# Nanobody design against an NlpC/P60 domain-containing protein

The target is an NlpC/P60 domain-containing protein from Pseudomonadota.

Target sequence: MSGEERAAEVVAAARALVGVPFRLHGRDRDGLDCVGVAALALGRAAPRGYGLRSGDTAKAADWLKAAGLRPVVEGGAGDLTLVRPGPLQLHLMVGTGAGFVHAHAGLRRVVEMPGESPWPIIGWWRG

Starting nanobody, numbered sequentially along the chain: QVQLVESGGGLVQPGRSLRLSCAASGYISEINVMAWYRQAPGKQRELVASIIFYELPYYADSVKGRFTISRDNGKNTVYLQMNSLKPEDTAVYYCNVFFQGYWGQGTQVTVSS

In silico complex, binder last:
């Protein structure tokens, strides 16, 4: 499988989830959080624990690595980005090349945002 | 991993319809994404449509509104209903599960006067 084929599959899986309701710890069609969206888009099981708690970036990175993801310098379509919406908050989004798919707690559903991340990017991960 | 067999291809005139079927040899869970791809001569294989949870689809822009992917609830069969076919839809069509690294023979679709 080429990298372009894999990226297209991740993006398509993420986009199929747009409109699914937001639910903290959600992992199914009736509710997803940002971890649920990432896991389904990458075709991977979510790791045990919730490694985005407290906003600790070192713990989040260890948790993503334990999930089998590796950091990459320049992410793009089909990669996960870890972002910081607030001082104690971390969040995962799936890059589409032209924007991001993520579970939006405020809008109470999975959405696609076009353009650049509205939040500081901590790093990119590839599965 | 799972073996997938495509059927339903053929030669049709522009504007007509075809329905492709894909039968899988093993279990495929609802969280696995099943999909249709196509490859025209001299071109790279491209994703056409995909489906997760039996009912949540994704479509490439070139086929939106004309093609419909479906999967029977609890089953390993996926379909592609192709309406308003155009000559540019001519390709070998493949079924697969996301992140799988091997491909079957596919089924030829030819749209021609």
């Amino acid at each position: 499988m080429s990298g372009e084929e894999r990226a297209a599959e991740v993006v398509a899986a993420a986009r199929a989830l747009v409109g699914v309701p937001f639910r903290l710890h959600g992992r199914d069609r009736d509710g997803l959080d940002c971890v649920g969206v990432a896991a389904l888009a990458l075709g991977r099981a979510a790791p045990r624990g919730y490694g985005l708690r407290s906003g600790d970036t070192a713990k989040a990175a260890d948790w993503l690595k334990a999930a089998g993801l590796r950091p990459v310098v320049e992410g793009g379509a089909g990669d996960l980005t870890l972002v910081r919406p607030g001082p104690l908050q971390l969040h995962l989004m799936v890059g589409t090349g032209a924007g991001f798919v993520h579970a939006h707690a405020g809008l109470r559903r999975v959405v696609e945002m076009p353009g650049e991340s509205p939040w500081p990017i901590i790093g990119w991960w590839r599965g | 991993q799972v073996q997938l067999v495509e059927s339903g291809g053929g030669l049709v005139q522009p504007g007509r319809s075809l329905r492709l079927s894909c039968a899988a040899s093993g279990y495929i869970s609802e969280i696995n994404v099943m999909a249709w791809y196509r490859q025209a001569p001299g071109k790279q294989r491209e994703l056409v449509a995909s489906i997760i949870f039996y009912e949540l689809p994704y479509y490439a822009d070139s086929v939106k509104g004309r093609f419909t992917i479906s999967r029977d609830n609890g089953k390993n069969t996926v379909y592609l209903q192709m309406n308003s076919l155009k000559p540019e839809d001519t390709a070998v069509y493949y079924c697969n599960v996301f992140f799988q690294g091997y491909w079957g023979q596919g089924t030829q679709v030819t749209v021609s006067s």

All structures and binding changes here come from a computational model that rates predicted interfaces, and none is measured.

## 1. E55D

The first variant, E55D in CDR2, outperforms the starting design in silico. The binder's Glu55 packs against the target's Arg29 and forms a salt bridge with it, and Asp55 does both with a side chain one carbon shorter. Next door, binder Leu56 gains packing against target Ala16 and Arg29. The shorter acid may let the loop sit closer while keeping the charge pair. This variant becomes the current lead.

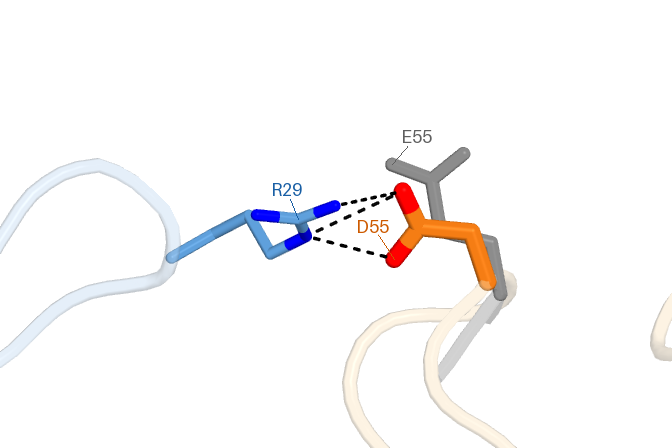
E55D beside target Arg29, with the old side chain in gray, the new one in orange and target residues in blue. Each close-up shows one of several predicted models, with close polar atoms joined by dashes; the text goes by what most predictions agree on, which may be fewer bonds.

## 2. E30D, F53G, Y54I

With E30D in CDR1 and F53G and Y54I in CDR2, the variant comes out far behind the current lead in the prediction. The model cannot place it reliably on the target. In the lead, binder Glu30 and Tyr54 make no consistent contact, whereas Phe53 rests against target Leu17, Asp28, Arg29 and Leu40. Removing that ring and loosening the loop with glycine is a plausible cause, although the three mutations are not tested separately.

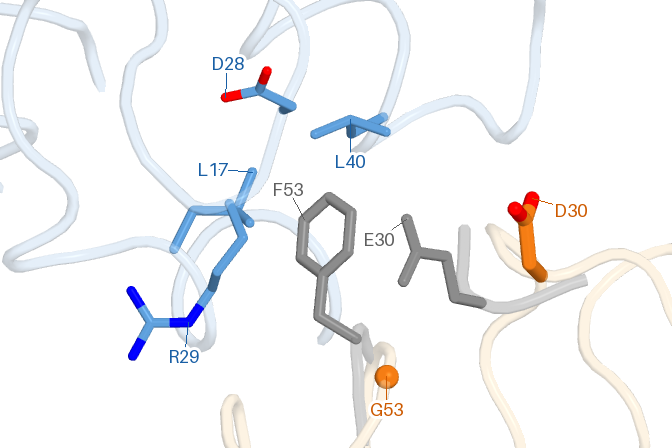
F53G and E30D, laid onto the earlier design's pose, with target Leu17, Asp28, Arg29 and Leu40.

## 3. Y58D, N96Q, F98L

Combining Y58D in CDR2 with N96Q and F98L in CDR3 is predicted to impair binding severely, and no dependable pose emerges. In the lead, binder Tyr58 lies against target Ala12 and Arg15, Phe98 covers Glu9, Ala12 and Ala13, and Asn96 only grazes Glu9. The variant thus removes two rings from the same target helix. Small alanines leave a flat surface that probably suits broad side chains, but no one mutation can be singled out.

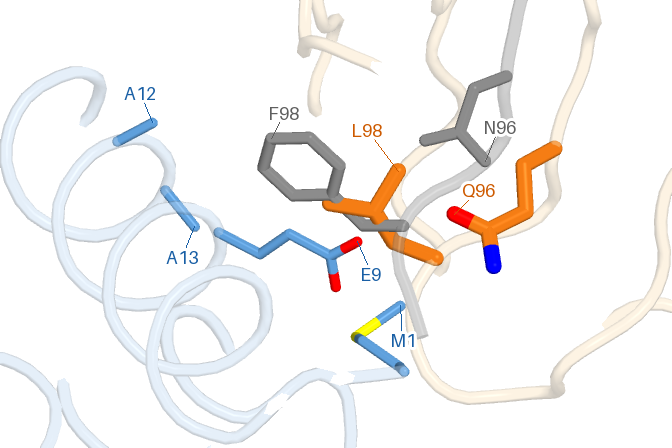
F98L and N96Q near target Glu9, Ala12 and Ala13.

## 4. D55N, F98I, F99W

The variant carrying D55N in CDR2 and F98I and F99W in CDR3 is far inferior to the current lead by the score. Neutral Asn55 loses the salt bridge and hardly reaches target Arg29. Binder Ile98 keeps the packing partners of Phe98. Trp99 keeps those of Phe99, adding contact with target Arg6 and a hydrogen bond to the Ala41 backbone.

Elsewhere, binder Val33 gains target Ala16, but Ile31 leaves target Leu40 and framework Tyr37 loses its packing and hydrogen bond with target Glu9. The reshaped CDR3 may shift the nanobody, and the lost charge may also contribute.

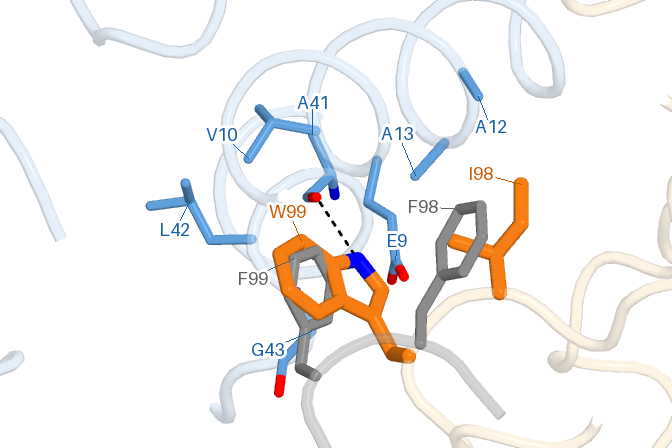
F99W and F98I with target Glu9, Val10, Ala12, Ala13 and Ala41 to Gly43.

## 5. F99I

On its own, F99I in CDR3 underperforms the current lead by a wide margin in silico. Binder Phe99 packs against target Glu9, Val10, Ala41, Leu42 and Gly43, bridging two stretches of the chain. Ile99 retains only the backbone hydrogen bond to Glu9. Binder Val33 picks up target Ala13, but Ile52 loses target Leu40 and Leu56 loses target Ala16. Being hydrophobic is apparently not enough here, and the site seems to need the reach and flat shape of the phenyl ring.

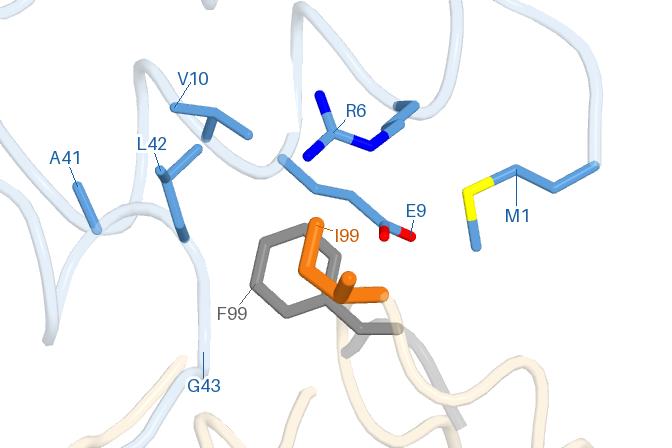
F99I among target Arg6, Glu9, Val10, Ala41, Leu42 and Gly43.

## 6. I31G, F53Y, D55N

I31G in CDR1, together with F53Y and D55N in CDR2, puts the variant well behind in the prediction, with its position on the target uncertain. Glycine removes the side chain that binder Ile31 sets against target Leu40. Tyr53 adds a hydroxyl to a ring that sits by target Leu17 and Leu40, and Asn55 lacks the charge that pairs with target Arg29. Any of these could weaken the fit.

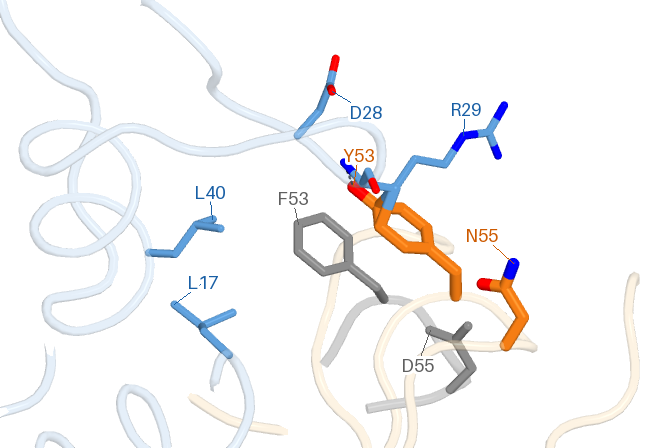
F53Y and D55N near target Leu17, Asp28, Arg29 and Leu40.

## 7. N32S, Y54I, F98I

A variant with N32S, Y54I and F98I, one in each CDR, is predicted to impair binding greatly and yields no trustworthy pose. Binder Asn32 and Tyr54 have no lasting target contacts in the lead. Suspicion therefore falls on losing the Phe98 ring over target Glu9, Ala12 and Ala13, though the other two mutations could alter loop shape.

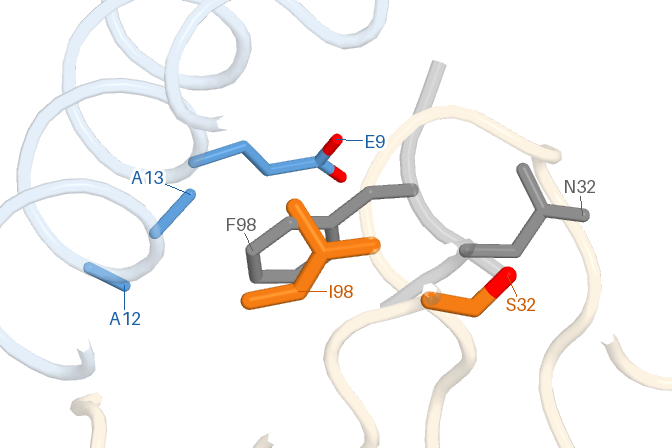
F98I and N32S, shown with target Glu9, Ala12 and Ala13.

## 8. V33L, L56N, Y58W

V33L in CDR1 plus L56N and Y58W in CDR2 gives a variant that is much inferior by the score, again without a reliable placement. In the lead, binder Val33 just brushes target Ala13, Leu56 packs against Ala16 and Arg29, and Tyr58 against Ala12 and Arg15. Polar asparagine may be a poor partner for the Ala16 methyl group, and the two larger residues may crowd the helix. Their effects cannot be separated.

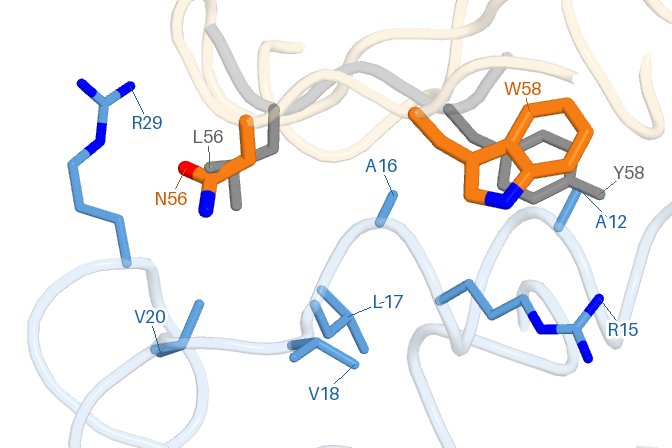
L56N and Y58W near target Ala12, Arg15, Ala16 and Arg29.

## 9. I31N, I52T, Y54I

The variant with I31N in CDR1 and I52T and Y54I in CDR2 comes out ahead of the current lead in the prediction. Binder Asn31 keeps the contact with target Leu40, adds Gly43 and hydrogen bonds to the Arg44 backbone. Binder Ser29 now hydrogen bonds to the target Gly43 backbone, while binder Glu30 packs against target Ala45 and makes a backbone-to-backbone bond with Arg44.

In CDR2, Thr52 keeps target Leu17 but gives up Leu40. Ile54, where tyrosine had no stable contact, packs against target Leu17, Asp28, Arg29 and Leu40 and bonds to Arg29 through its backbone. It effectively takes over the patch from binder Phe53, which loses Asp28. Framework Arg45 also loses its salt bridge to target Glu5, and Tyr37 its packing against Glu9.

Y54I also appears in variants 2 and 7, so its value may depend on the accompanying mutations. All three are carried into the new lead.

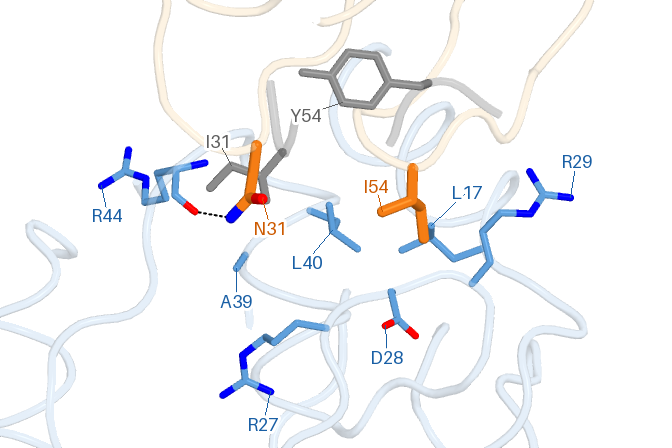
Y54I and I31N, with the old binder laid onto the new pose, beside target Leu17, Asp28, Arg29, Leu40 and Arg44.

## 10. V33I, F53A, N96K

Adding V33I in CDR1, F53A in CDR2 and N96K in CDR3 is predicted to improve binding. Binder Ile33 packs against target Ala13, which the smaller valine only skims. Lys96 forms a salt bridge with target Glu9, where asparagine makes little contact. Binder Phe53 is by now marginal, as is Ala53, so this ring seems dispensable once Ile54 covers its former patch.

Binder Phe98 gains packing against target Ala12 and Ala13, and Phe99 against Ala41, while Glu30 loses its backbone bond to target Arg44. The credit belongs to the set, which becomes the current lead.

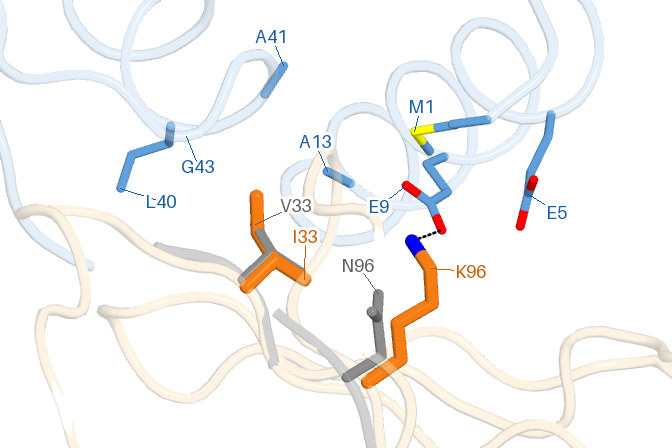
V33I and N96K with target Glu9, Ala13 and Leu40.

## 11. F98Y

The single CDR3 mutation F98Y is inferior to the current lead by the score. Binder Phe98 packs against target Glu9, Ala12 and Ala13, but Tyr98 keeps only Glu9, and neighboring Phe99 loses target Ala41. The added hydroxyl probably fits poorly against the nonpolar alanines and displaces the ring.

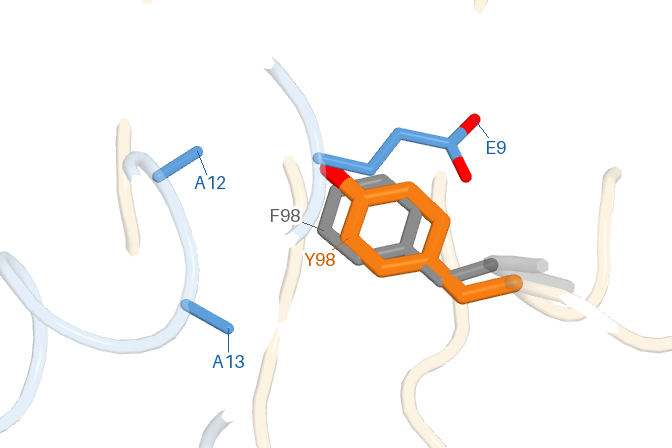
F98Y against target Glu9, Ala12 and Ala13.

## 12. E30F, S50G, I54V

With E30F in CDR1 and S50G and I54V in CDR2, the variant underperforms heavily in silico. Binder Phe30 does not hold the contact that glutamate makes with target Ala45, and Gly50 loses serine's light touch on Ala12. Val54 keeps the other contacts of Ile54 but, one carbon smaller, no longer reaches target Leu17. Binder Asn31, Leu56 and Phe98 also lose target Leu40, Ala16 and Ala13, respectively. The combination appears to loosen packing across all three CDRs.

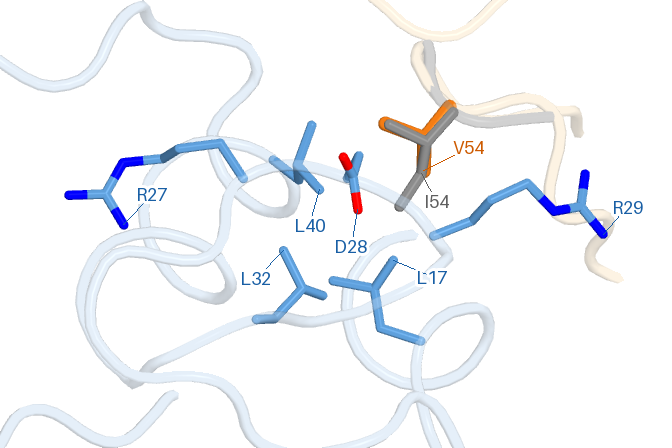
I54V with target Leu17, Asp28, Arg29 and Leu40.

## 13. S50H

S50H, at the base of CDR2, comes out behind the current lead in the prediction. Where binder Ser50 scarcely meets target Ala12, His50 packs against it and hydrogen bonds to its backbone. However, binder Tyr58 loses Ala12, Leu56 loses Ala16, and Ile54 loses its backbone bond to target Arg29. The bulkier side chain may prop CDR2 away from the target, costing more than it adds.

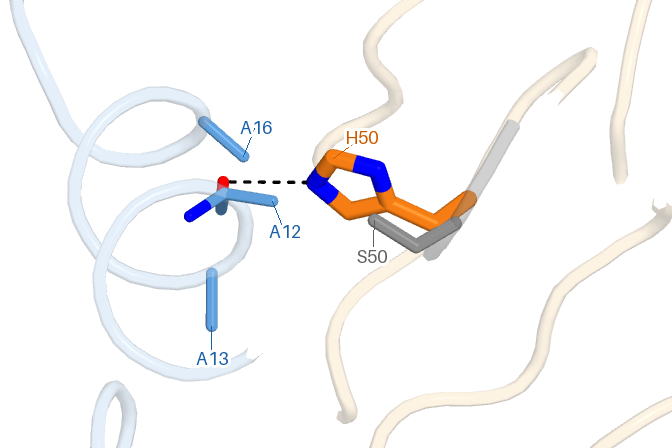
S50H facing target Ala12, Ala13 and Ala16.

## 14. K96Q

K96Q in CDR3 is about level with the current lead by the score. Binder Gln96 has no persistent target contact, so the salt bridge to target Glu9 disappears, and Phe99 loses target Ala41. This suggests that the charge pair contributes little and is unlikely to explain the gain in variant 10 by itself. The lead keeps Lys96.

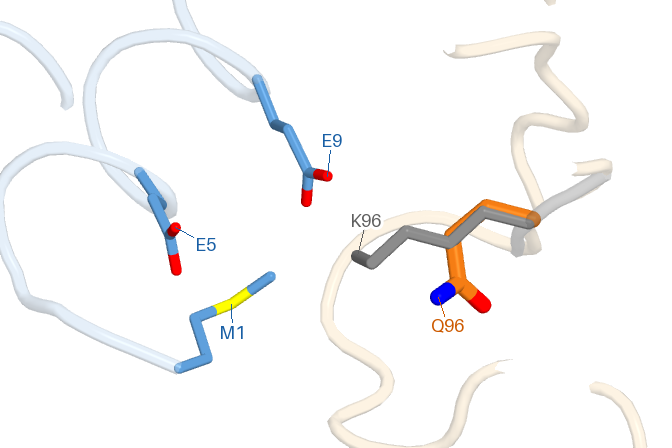
K96Q near target Glu5 and Glu9.

## 15. I54D

The CDR2 mutation I54D is predicted to impair binding sharply, and the model finds no convincing pose. Binder Ile54 nestles among target Leu17, Asp28, Arg29 and Leu40. Although an acid might seem suited to Arg29, it would put a charge against two leucines and near Asp28. The site most likely calls for nonpolar packing.

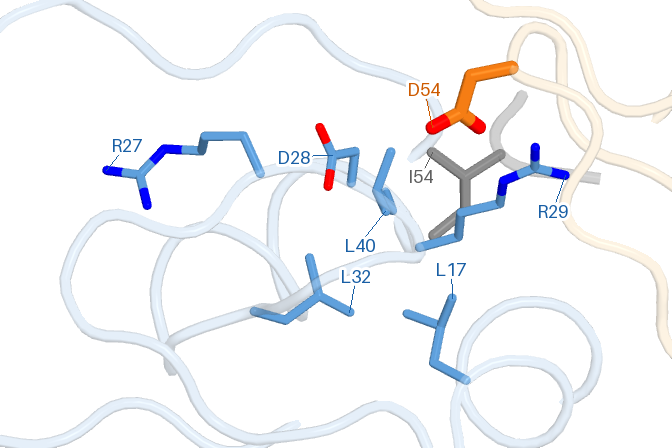
I54D with target Leu17, Asp28, Arg29 and Leu40.

## 16. N31D, S50I, T52V

N31D in CDR1, combined with S50I and T52V in CDR2, falls far behind in the prediction. Binder Asp31 keeps none of asparagine's contacts with target Leu40, Gly43 and Arg44, perhaps because aspartate lacks the amide that can donate a hydrogen bond to the backbone.

Ile50 packs against target Ala12, Ala13 and Ala16, and Val52 against the last two, where serine and threonine make only light contact. Binder Asp55 regains a salt bridge to target Arg29, and Leu56 and Tyr58 add target Val20 and Ala16, respectively. Yet binder Ile33 loses target Ala13, and Ile54 loses Leu17 and Asp28. The extra helix contacts apparently do not make up for the weakened CDR1 and Ile54 sites.

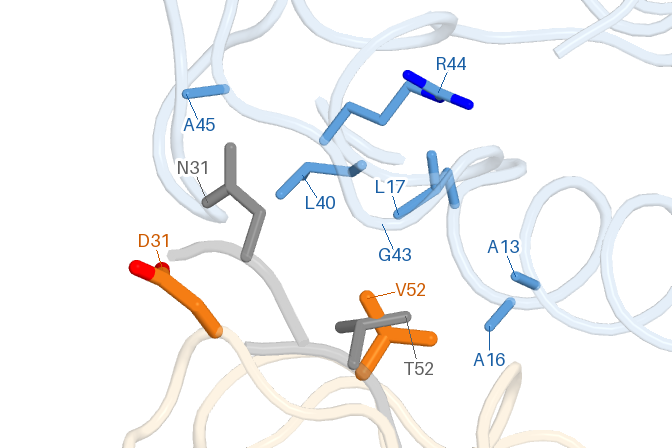
N31D and T52V with target Ala13, Ala16, Leu40, Gly43 and Arg44.

## 17. I33P, S50R, Y58F

The variant with I33P in CDR1 and S50R and Y58F in CDR2 strongly underperforms the current lead in silico. Binder Pro33 has only a faint contact with target Ala13, and Arg50, despite its length, merely brushes Ala12 and Ala16. Phe58 loses tyrosine's packing against Ala12 and Arg15. Binder Asn31 gains target Ala39, but Tyr37 and Ile54 lose their hydrogen bonds to target Glu9 and Arg29, and Leu56 loses Ala16. Proline's rigidity and arginine's bulk may both disturb the fit.

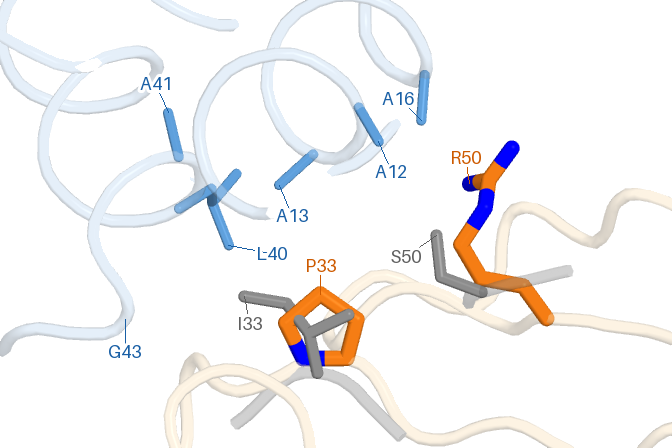
I33P and S50R near target Ala12, Ala13 and Ala16.

## Final design and what the target favors

The best design is variant 10, which carries I31N, V33I, I52T, F53A, Y54I, E55D and N96K. It is far superior to the starting nanobody by the score, and its interface is predicted with confidence.

Final sequence: QVQLVESGGGLVQPGRSLRLSCAASGYISENNIMAWYRQAPGKQRELVASITAIDLPYYADSVKGRFTISRDNGKNTVYLQMNSLKPEDTAVYYCKVFFQGYWGQGTQVTVSS

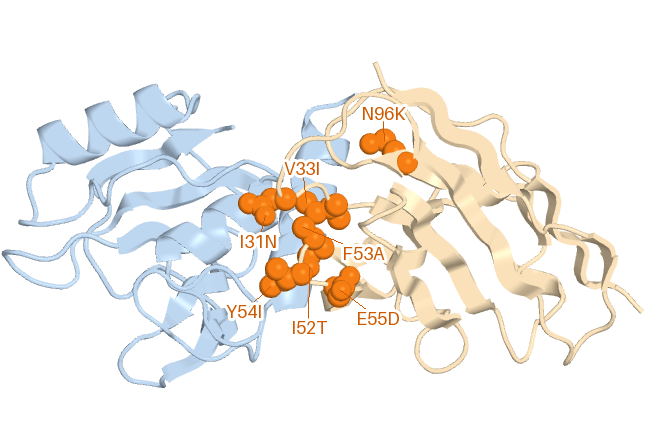
The final complex, with the target in pale blue, the binder in pale orange and side chains that differ from the start as orange spheres.

The predictions favor nonpolar packing along the target helix from Arg6 to Leu17. Binder Phe98 covers Glu9, Ala12 and Ala13, and Phe99 bridges from this helix to Ala41, Leu42 and Gly43. Binder Ile33, Leu56 and Tyr58 extend the coverage, and Tyr37 hydrogen bonds to Glu9.

The patch formed by target Leu17, Asp28, Arg29 and Leu40 favors a hydrophobic side chain, here binder Ile54. Aspartate is preferred to glutamate at binder position 55, although in the final design it holds Arg29 through a backbone hydrogen bond rather than a salt bridge. The target backbone at Gly43 and Arg44 suits small, neutral polar partners such as binder Ser29 and Asn31.

The predictions argue against an acid at binder position 54, a hydroxyl on the ring at 98, isoleucine in place of the ring at 99, and added bulk at 50. The charge at 96 appears optional. New contacts are not favored when they come at the cost of these main packing sites.